The target was large ribosomal subunit protein uL23 from a Planctomycetota bacterium.

Target sequence: MDPYQIVKRPLHTEKSVADRDQRHTYHFEVAPDASKEDIKKAIEKIFEVRVADVRTMSRHGKPRRSRMKLVHTSGWKKALVTLAEGDNIDLGY

Starting nanobody, numbered sequentially along the chain: EVQLVESGGGLVQTGDSLRLSCAASGSISSVLMMAWFRQAPGKQRELVARVWSAGVTDYADFAKVRFTISRDTAKQTVYLQMSSLRPEDTAVYYCAVYPKGRPYWGQGTQVTVSS

Modelled complex:
């Protein structure tokens, strides 16, 4: 998969900032069909870092009706990406 | 490397609109993020708006109503439509992109809003 289609955006919350500063762990929204290995390779390619661990959490899409059927919008997935020691990600702010 | 060309700044009056443009060139295939930041004299650079590769946008609180970011992915160009401009919007506006490894910054374009 294209790394730029796997990694959608970093997540910026008070929890994500604390995880970054204290645990070398970055939070991202990722493609819902991406595996942990897909995410690891994408992060390593985009940010030129080594990834020590990836944890994921799936999020459900929203239900809606289309042409008299119940369908769901695309779900999304959150990834917690822990870098190897000595690596960091510079997001420009 | 990546080079950024910003345009669209200038001197305008309160209530006017401006559209800023930033074209990225050089050896890039894809970008994670394109964004606008601003820096007024004596202040720290602050985010105005950004758009991620997935199309998700983020806005600073002061920009949420009055400004709109958009991009042309084929040309790797990002726009900032600014409306209802106020004197406090006076700043140098910087384009930023993240292709990979690190962010790249433009030289900035001056926006001055007179009362």
């Amino acid at each position: 998969m294209d790394p730029y289609q796997i990694v959608k955006r970093p997540l910026h919350t008070e929890k994500s900032v604390a995880d970054r500063d204290q645990r070398h762990t970055y939070h991202f929204e990722v493609a819902p069909d991406a595996s942990k290995e897909d995410i690891k390779k994408a992060i390593e390619k985009i940010f030129e870092v080594r990834v020590a661990d990836v944890r994921t959490m799936s999020r459900h899409g929203k239900p809606r009706r289309s042409r008299m059927k119940l369908v769901h919008t695309s779900g999304w997935k959150k990834a917690l990406v822990t870098l190897a020691e000595g690596d960091n990600i510079d997001l420009g702010y | 490397e990546v080079q950024l060309v910003e345009s669209g700044g200038g001197l305008v009056q309160t209530g006017d609109s401006l559209r800023l443009s930033c074209a990225a060139s050089g050896s890039i295939s894809s970008v994670l993020m394109m964004a606008w930041f601003r820096q007024a004299p004596g202040k720290q650079r602050e985010l105005v708006a950004r758009v991620w590769s997935a199309g998700v946008t983020d806005y600073a609180d002061f920009a949420k109503v009055r400004f709109t970011i958009s991009r042309d992915t084929a040309k790797q160009t990002v726009y900032l439509q600014m409306s209802s401009l106020r004197p406090e919007d006076t700043a140098v506006y910087y384009c930023a992109v993240y292709p990979k490894g690190r962010p790249y910054w433009g030289q900035g374009t001056q926006v001055t809003v007179s009362s």

Structures and outcomes alike were computed: a prediction, not an assay, decided how each variant fared.

The first variant paired L32F in CDR1 with G101Y in CDR3 and scored far below the starting design. Binder L32 had rested against target Y4, I46 and F47, while G101 had made a backbone-to-backbone hydrogen bond with target I46. With both side chains enlarged, no reliable binding arrangement was predicted. Crowding was a possible cause, but neither mutation could be singled out.

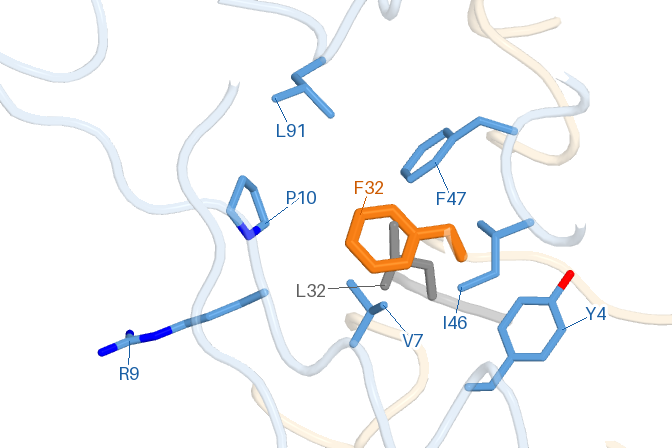
L32F near target Y4, I46 and F47, with the old side chain in gray, the new one in orange and target residues in blue. In every panel, a dashed line is a polar contact in that particular model; the text follows the consensus of the predictions, so the two can differ.

W52Q, in CDR2, was computed to be strongly unfavorable. The tryptophan had lain against target R9 and P10, and with glutamine the complex could not be placed with confidence. Arginine and proline both stack well on aromatic rings, so a flexible amide probably offered them too little flat surface.

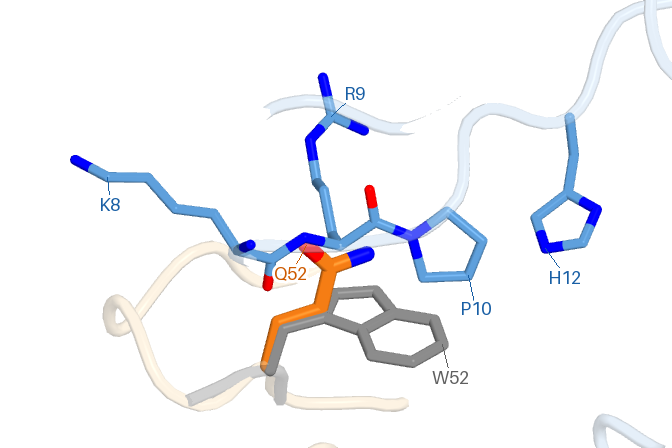
W52Q laid onto the earlier design's pose, beside target K8, R9, P10 and H12.

With S30R in CDR1 and D58E in CDR2, predicted affinity increased, and this variant became the best design so far. Binder R30 kept the serine's contact with target Y4 and added a salt bridge to target D2. Binder E58 formed a salt bridge with target R9, which the shorter aspartate had only grazed. Both longer side chains thus reached an opposite charge, though their separate contributions were unknown.

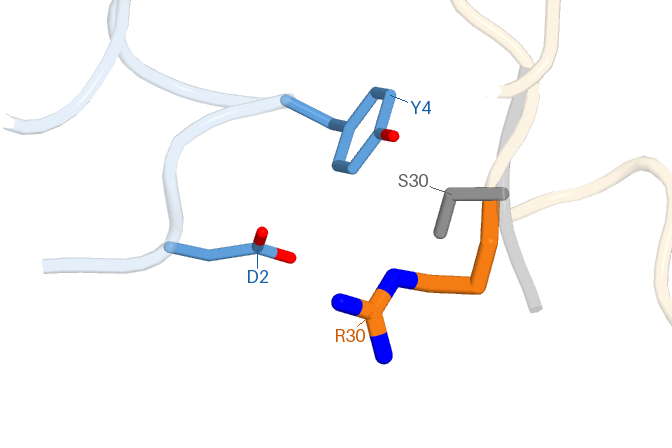
S30R with target D2 and Y4.

L32Y, in CDR1, scored far above the best design so far and was carried forward. Tyrosine retained the leucine's contacts with target Y4, I46 and F47, added one with V7 and hydrogen-bonded to the V7 backbone. Binder S53 also settled against target Y4. The ring probably filled this nonpolar patch more fully while its hydroxyl found a polar partner at the edge.

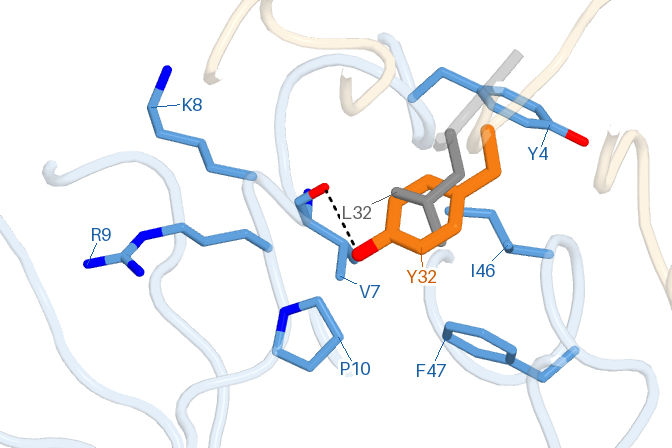
L32Y among target Y4, V7, I46 and F47.

Combining W52Y in CDR2 with K100G in CDR3 left predicted affinity about the same, and neither was kept. Binder Y52 still covered target R9 and P10 but lacked the tryptophan's contact with L91. Glycine gave up the lysine's salt bridge to target E48, and binder P99 and G101 lost their backbone hydrogen bonds to target Y4 and I46. New hydrogen bonds from binder A54 and Y98 to the backbone of target Y4 and D90, respectively, may have compensated.

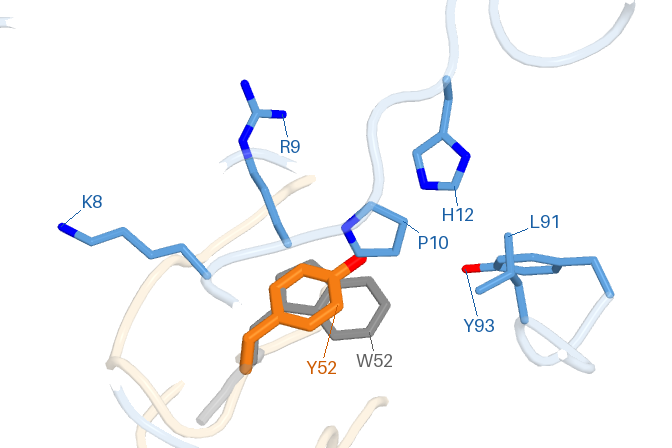
W52Y with target R9, P10, L91 and their neighbors.

The CDR1 pair R30L and Y32F was computed to be unfavorable. Binder L30 still touched target Y4 but could not form the salt bridge to D2. Binder F32 touched more target residues than tyrosine had, including P10, F28 and L91, yet lacked the hydroxyl that bonded to V7. The bridge from binder K100 to target E48 also disappeared. Broader nonpolar contact apparently did not make up for these polar losses.

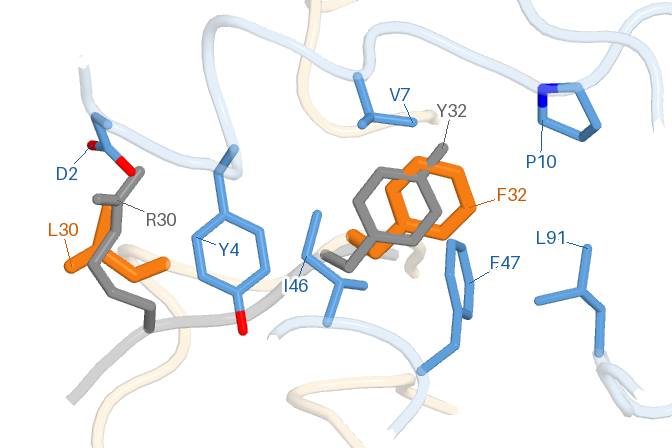
Y32F and R30L near target D2, Y4, V7, I46 and F47.

Predicted affinity decreased sharply with G101M in CDR3. The backbone hydrogen bond to target I46 was lost, and methionine only brushed target F47, E48 and D90. Binder P99 lost its bond to target Y4, while binder F37 and R50 lost interactions with target Y93. The loop may need glycine's small size or flexibility to approach closely, which would also fit the earlier variant containing G101Y.

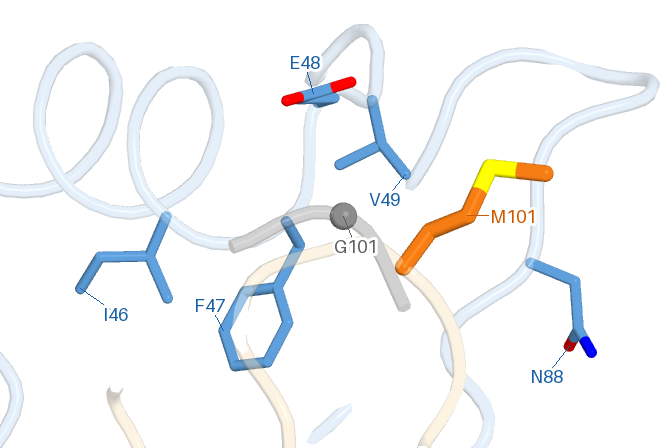
G101M beside target I46, F47 and E48.

S53T, in CDR2, scored far below the best design so far. Threonine still touched target Y4 but lost the serine's hydrogen bond to its backbone. The bond from binder Y32 to target V7 went too, as did the F37 and R50 interactions with target Y93. Since both residues carry a hydroxyl, the added methyl probably disturbed a tight fit.

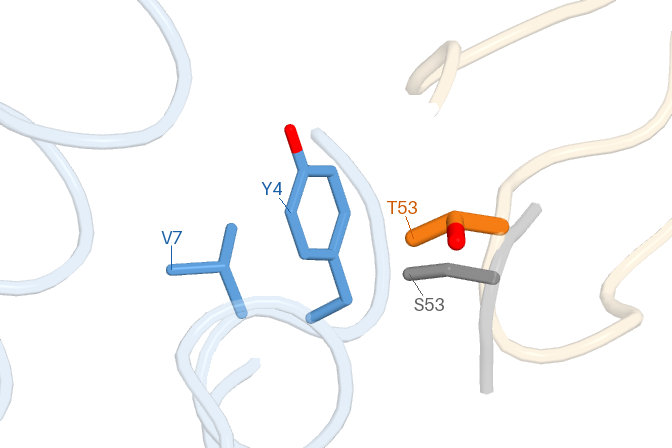
S53T with target Y4 and V7.

V31T, in CDR1, was computed to be unfavorable. Either side chain made only glancing contact with target Y4. Next door, binder Y32 gained contact with target R9 and lost its hydrogen bond to the V7 backbone, which binder S53 bonded to instead. The polar substitution may have acted indirectly, by shifting the loop.

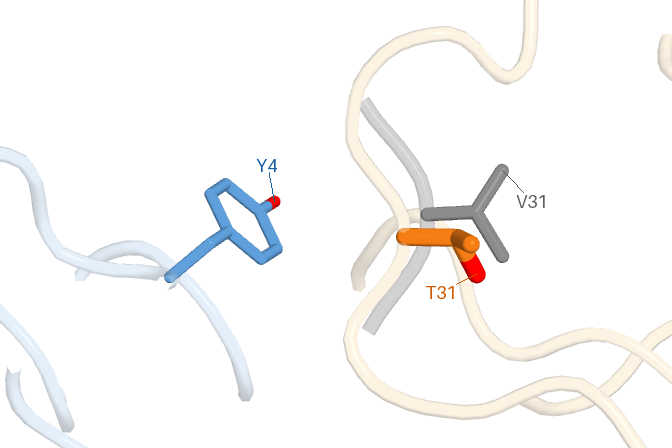
V31T near target Y4.

When R30V in CDR1 was combined with V56N in CDR2, predicted affinity decreased. Binder V30 stayed against target Y4 without the salt bridge to D2, and binder N56 touched target R9 as valine had. Binder R50 lost its hydrogen bond to target Y93. As with R30L, losing the charge pair was a plausible cause, but a second mutation again prevented a firm assignment.

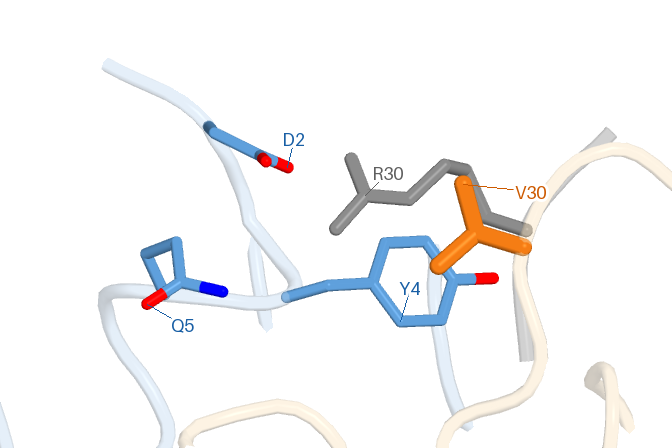
R30V with target D2, Y4 and Q5.

Y98S, in CDR3, was computed to be strongly unfavorable. Tyrosine had leaned on target I46, F47 and L91, whereas serine made no lasting contact. Binder Y32 also lost its bond to target V7, and binder F37 and R50 lost interactions with target Y93. Removing the ring probably left this hydrophobic surface uncovered and loosened the surrounding interface.

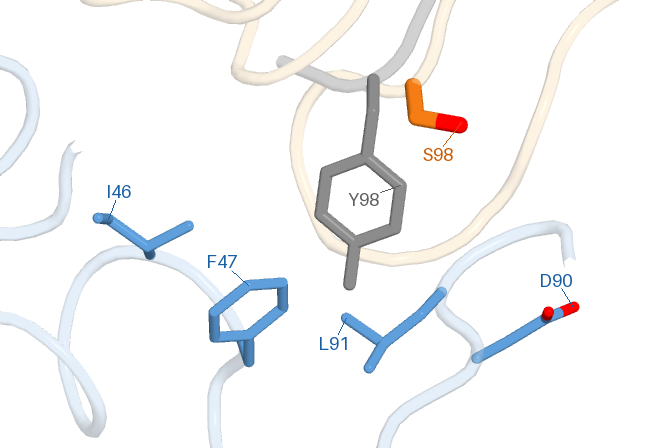
Y98S with target I46, F47, D90 and L91.

Y98R, at the same position, scored below the best design so far. Arginine kept contact with target F47, reached Y93 and hydrogen-bonded to both Y93 and the D90 backbone, but no longer lay against I46 or L91. Its long chain may explain why it cost less than serine, although the new polar bonds did not appear to replace the ring's hydrophobic fit.

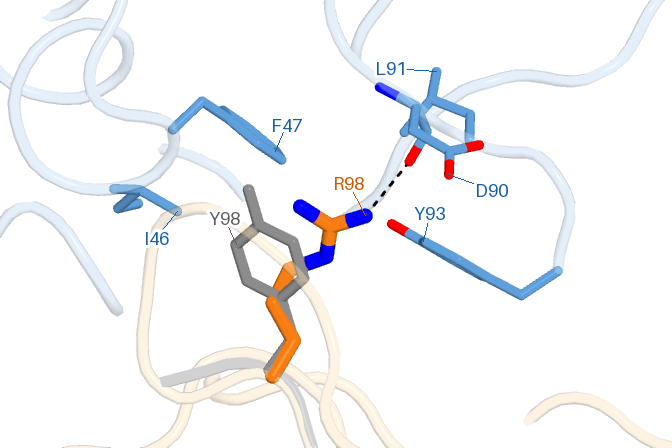
Y98R among target I46, F47, D90, L91 and Y93.

W52F in CDR2 together with P103L in CDR3 increased predicted affinity, and both were carried forward. Binder F52 preserved the aromatic contact with target R9 and P10 but gave up L91. Binder L103 touched target L91, where proline had touched both L91 and G92. Elsewhere, binder M33, F37 and A54 gained contacts with target L91, G92 and Q5, respectively. The gain may have come from this resettling and could not be credited to either mutation alone.

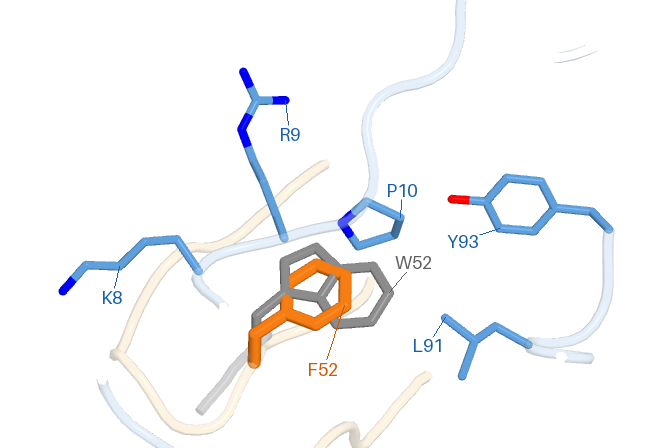
W52F with target R9, P10, L91 and Y93.

A variant with E58I in CDR2 and K100R in CDR3 scored about level with the best design so far and was not kept. Binder I58 replaced the salt bridge to target R9 with nonpolar contact, while R100 reproduced the lysine's contact with target I46 and bridge to E48. Binder R50 gained a hydrogen bond to the backbone of target L91. The bridge to R9 therefore seemed replaceable, at least in this combination.

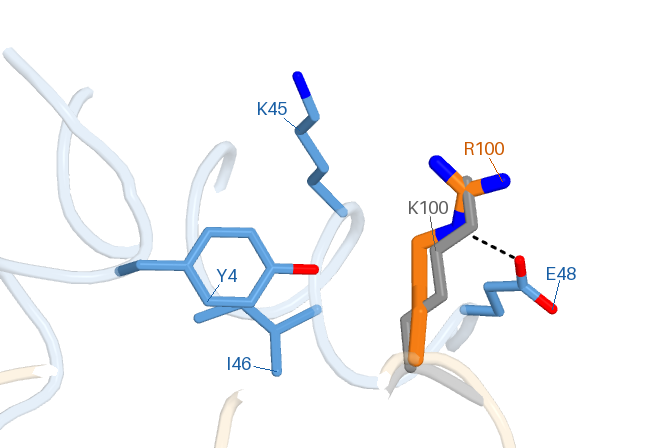
K100R near target K45, I46 and E48.

The adjacent CDR3 mutations Y98D and P99S were computed to be unfavorable. Binder D98 touched target F47 and L91 but not I46, and S99 lost the proline's backbone hydrogen bond to target Y4. Binder G101 switched its backbone bond from target I46 to D90, suggesting that the loop had moved. A charge against hydrophobic residues and the loss of proline's rigidity could each have contributed.

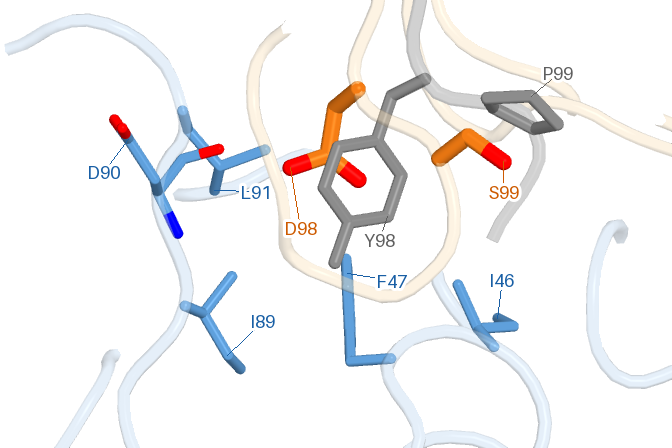
Y98D and P99S near target I46, F47, D90 and L91.

V31I, in CDR1, left predicted affinity essentially unchanged and was not adopted. Like valine, isoleucine only skimmed target Y4. Alongside V31T, this suggested that the position suited a nonpolar side chain but gained nothing from a larger one.

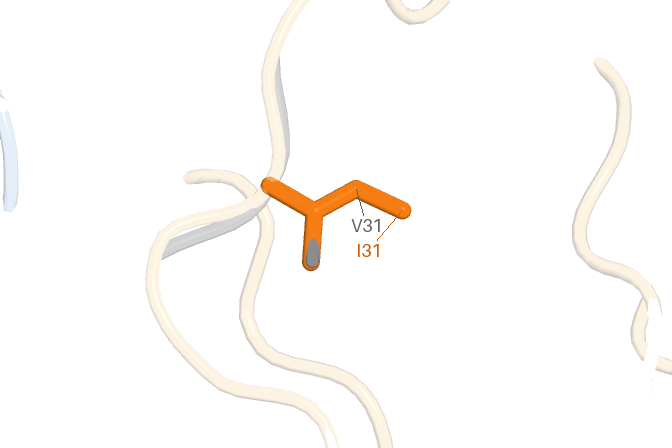
V31I, with no target residue close enough to be drawn.

The best design overall carried S30R, L32Y, W52F, D58E and P103L. It scored far above the starting nanobody, and its interface was predicted with confidence.

Final sequence: EVQLVESGGGLVQTGDSLRLSCAASGSISRVYMMAWFRQAPGKQRELVARVFSAGVTEYADFAKVRFTISRDTAKQTVYLQMSSLRPEDTAVYYCAVYPKGRLYWGQGTQVTVSS

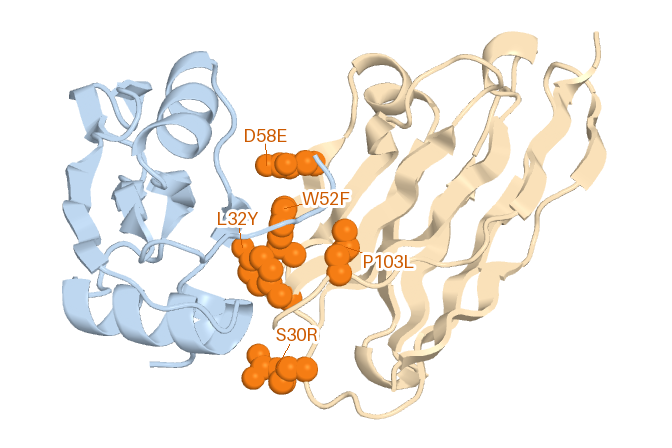
The whole final complex, with the target in pale blue, the binder in pale orange and side chains that differ from the start as orange spheres.

Overall, the predictions favored aromatic side chains at three binder positions: tyrosine at 32, against target Y4, I46 and F47 and bonded to the V7 backbone; tyrosine at 98, against target I46, F47 and L91; and a ring at 52, over target R9 and P10. Binder S53, P99 and G101 supplied hydrogen bonds to the backbone or side chain of target Y4 and I46, while F37 and R50 held target Y93 and M33 and L103 met target L91. Among the charge pairs, the predictions favored keeping binder R30 opposite target D2, whereas the salt bridges from E58 and K100 could each be lost without a net cost in the combinations tried. They disfavored added bulk at binder positions 53 and 101, threonine at 31, and small polar or charged replacements for Y98, as well as glutamine in place of the ring at 52.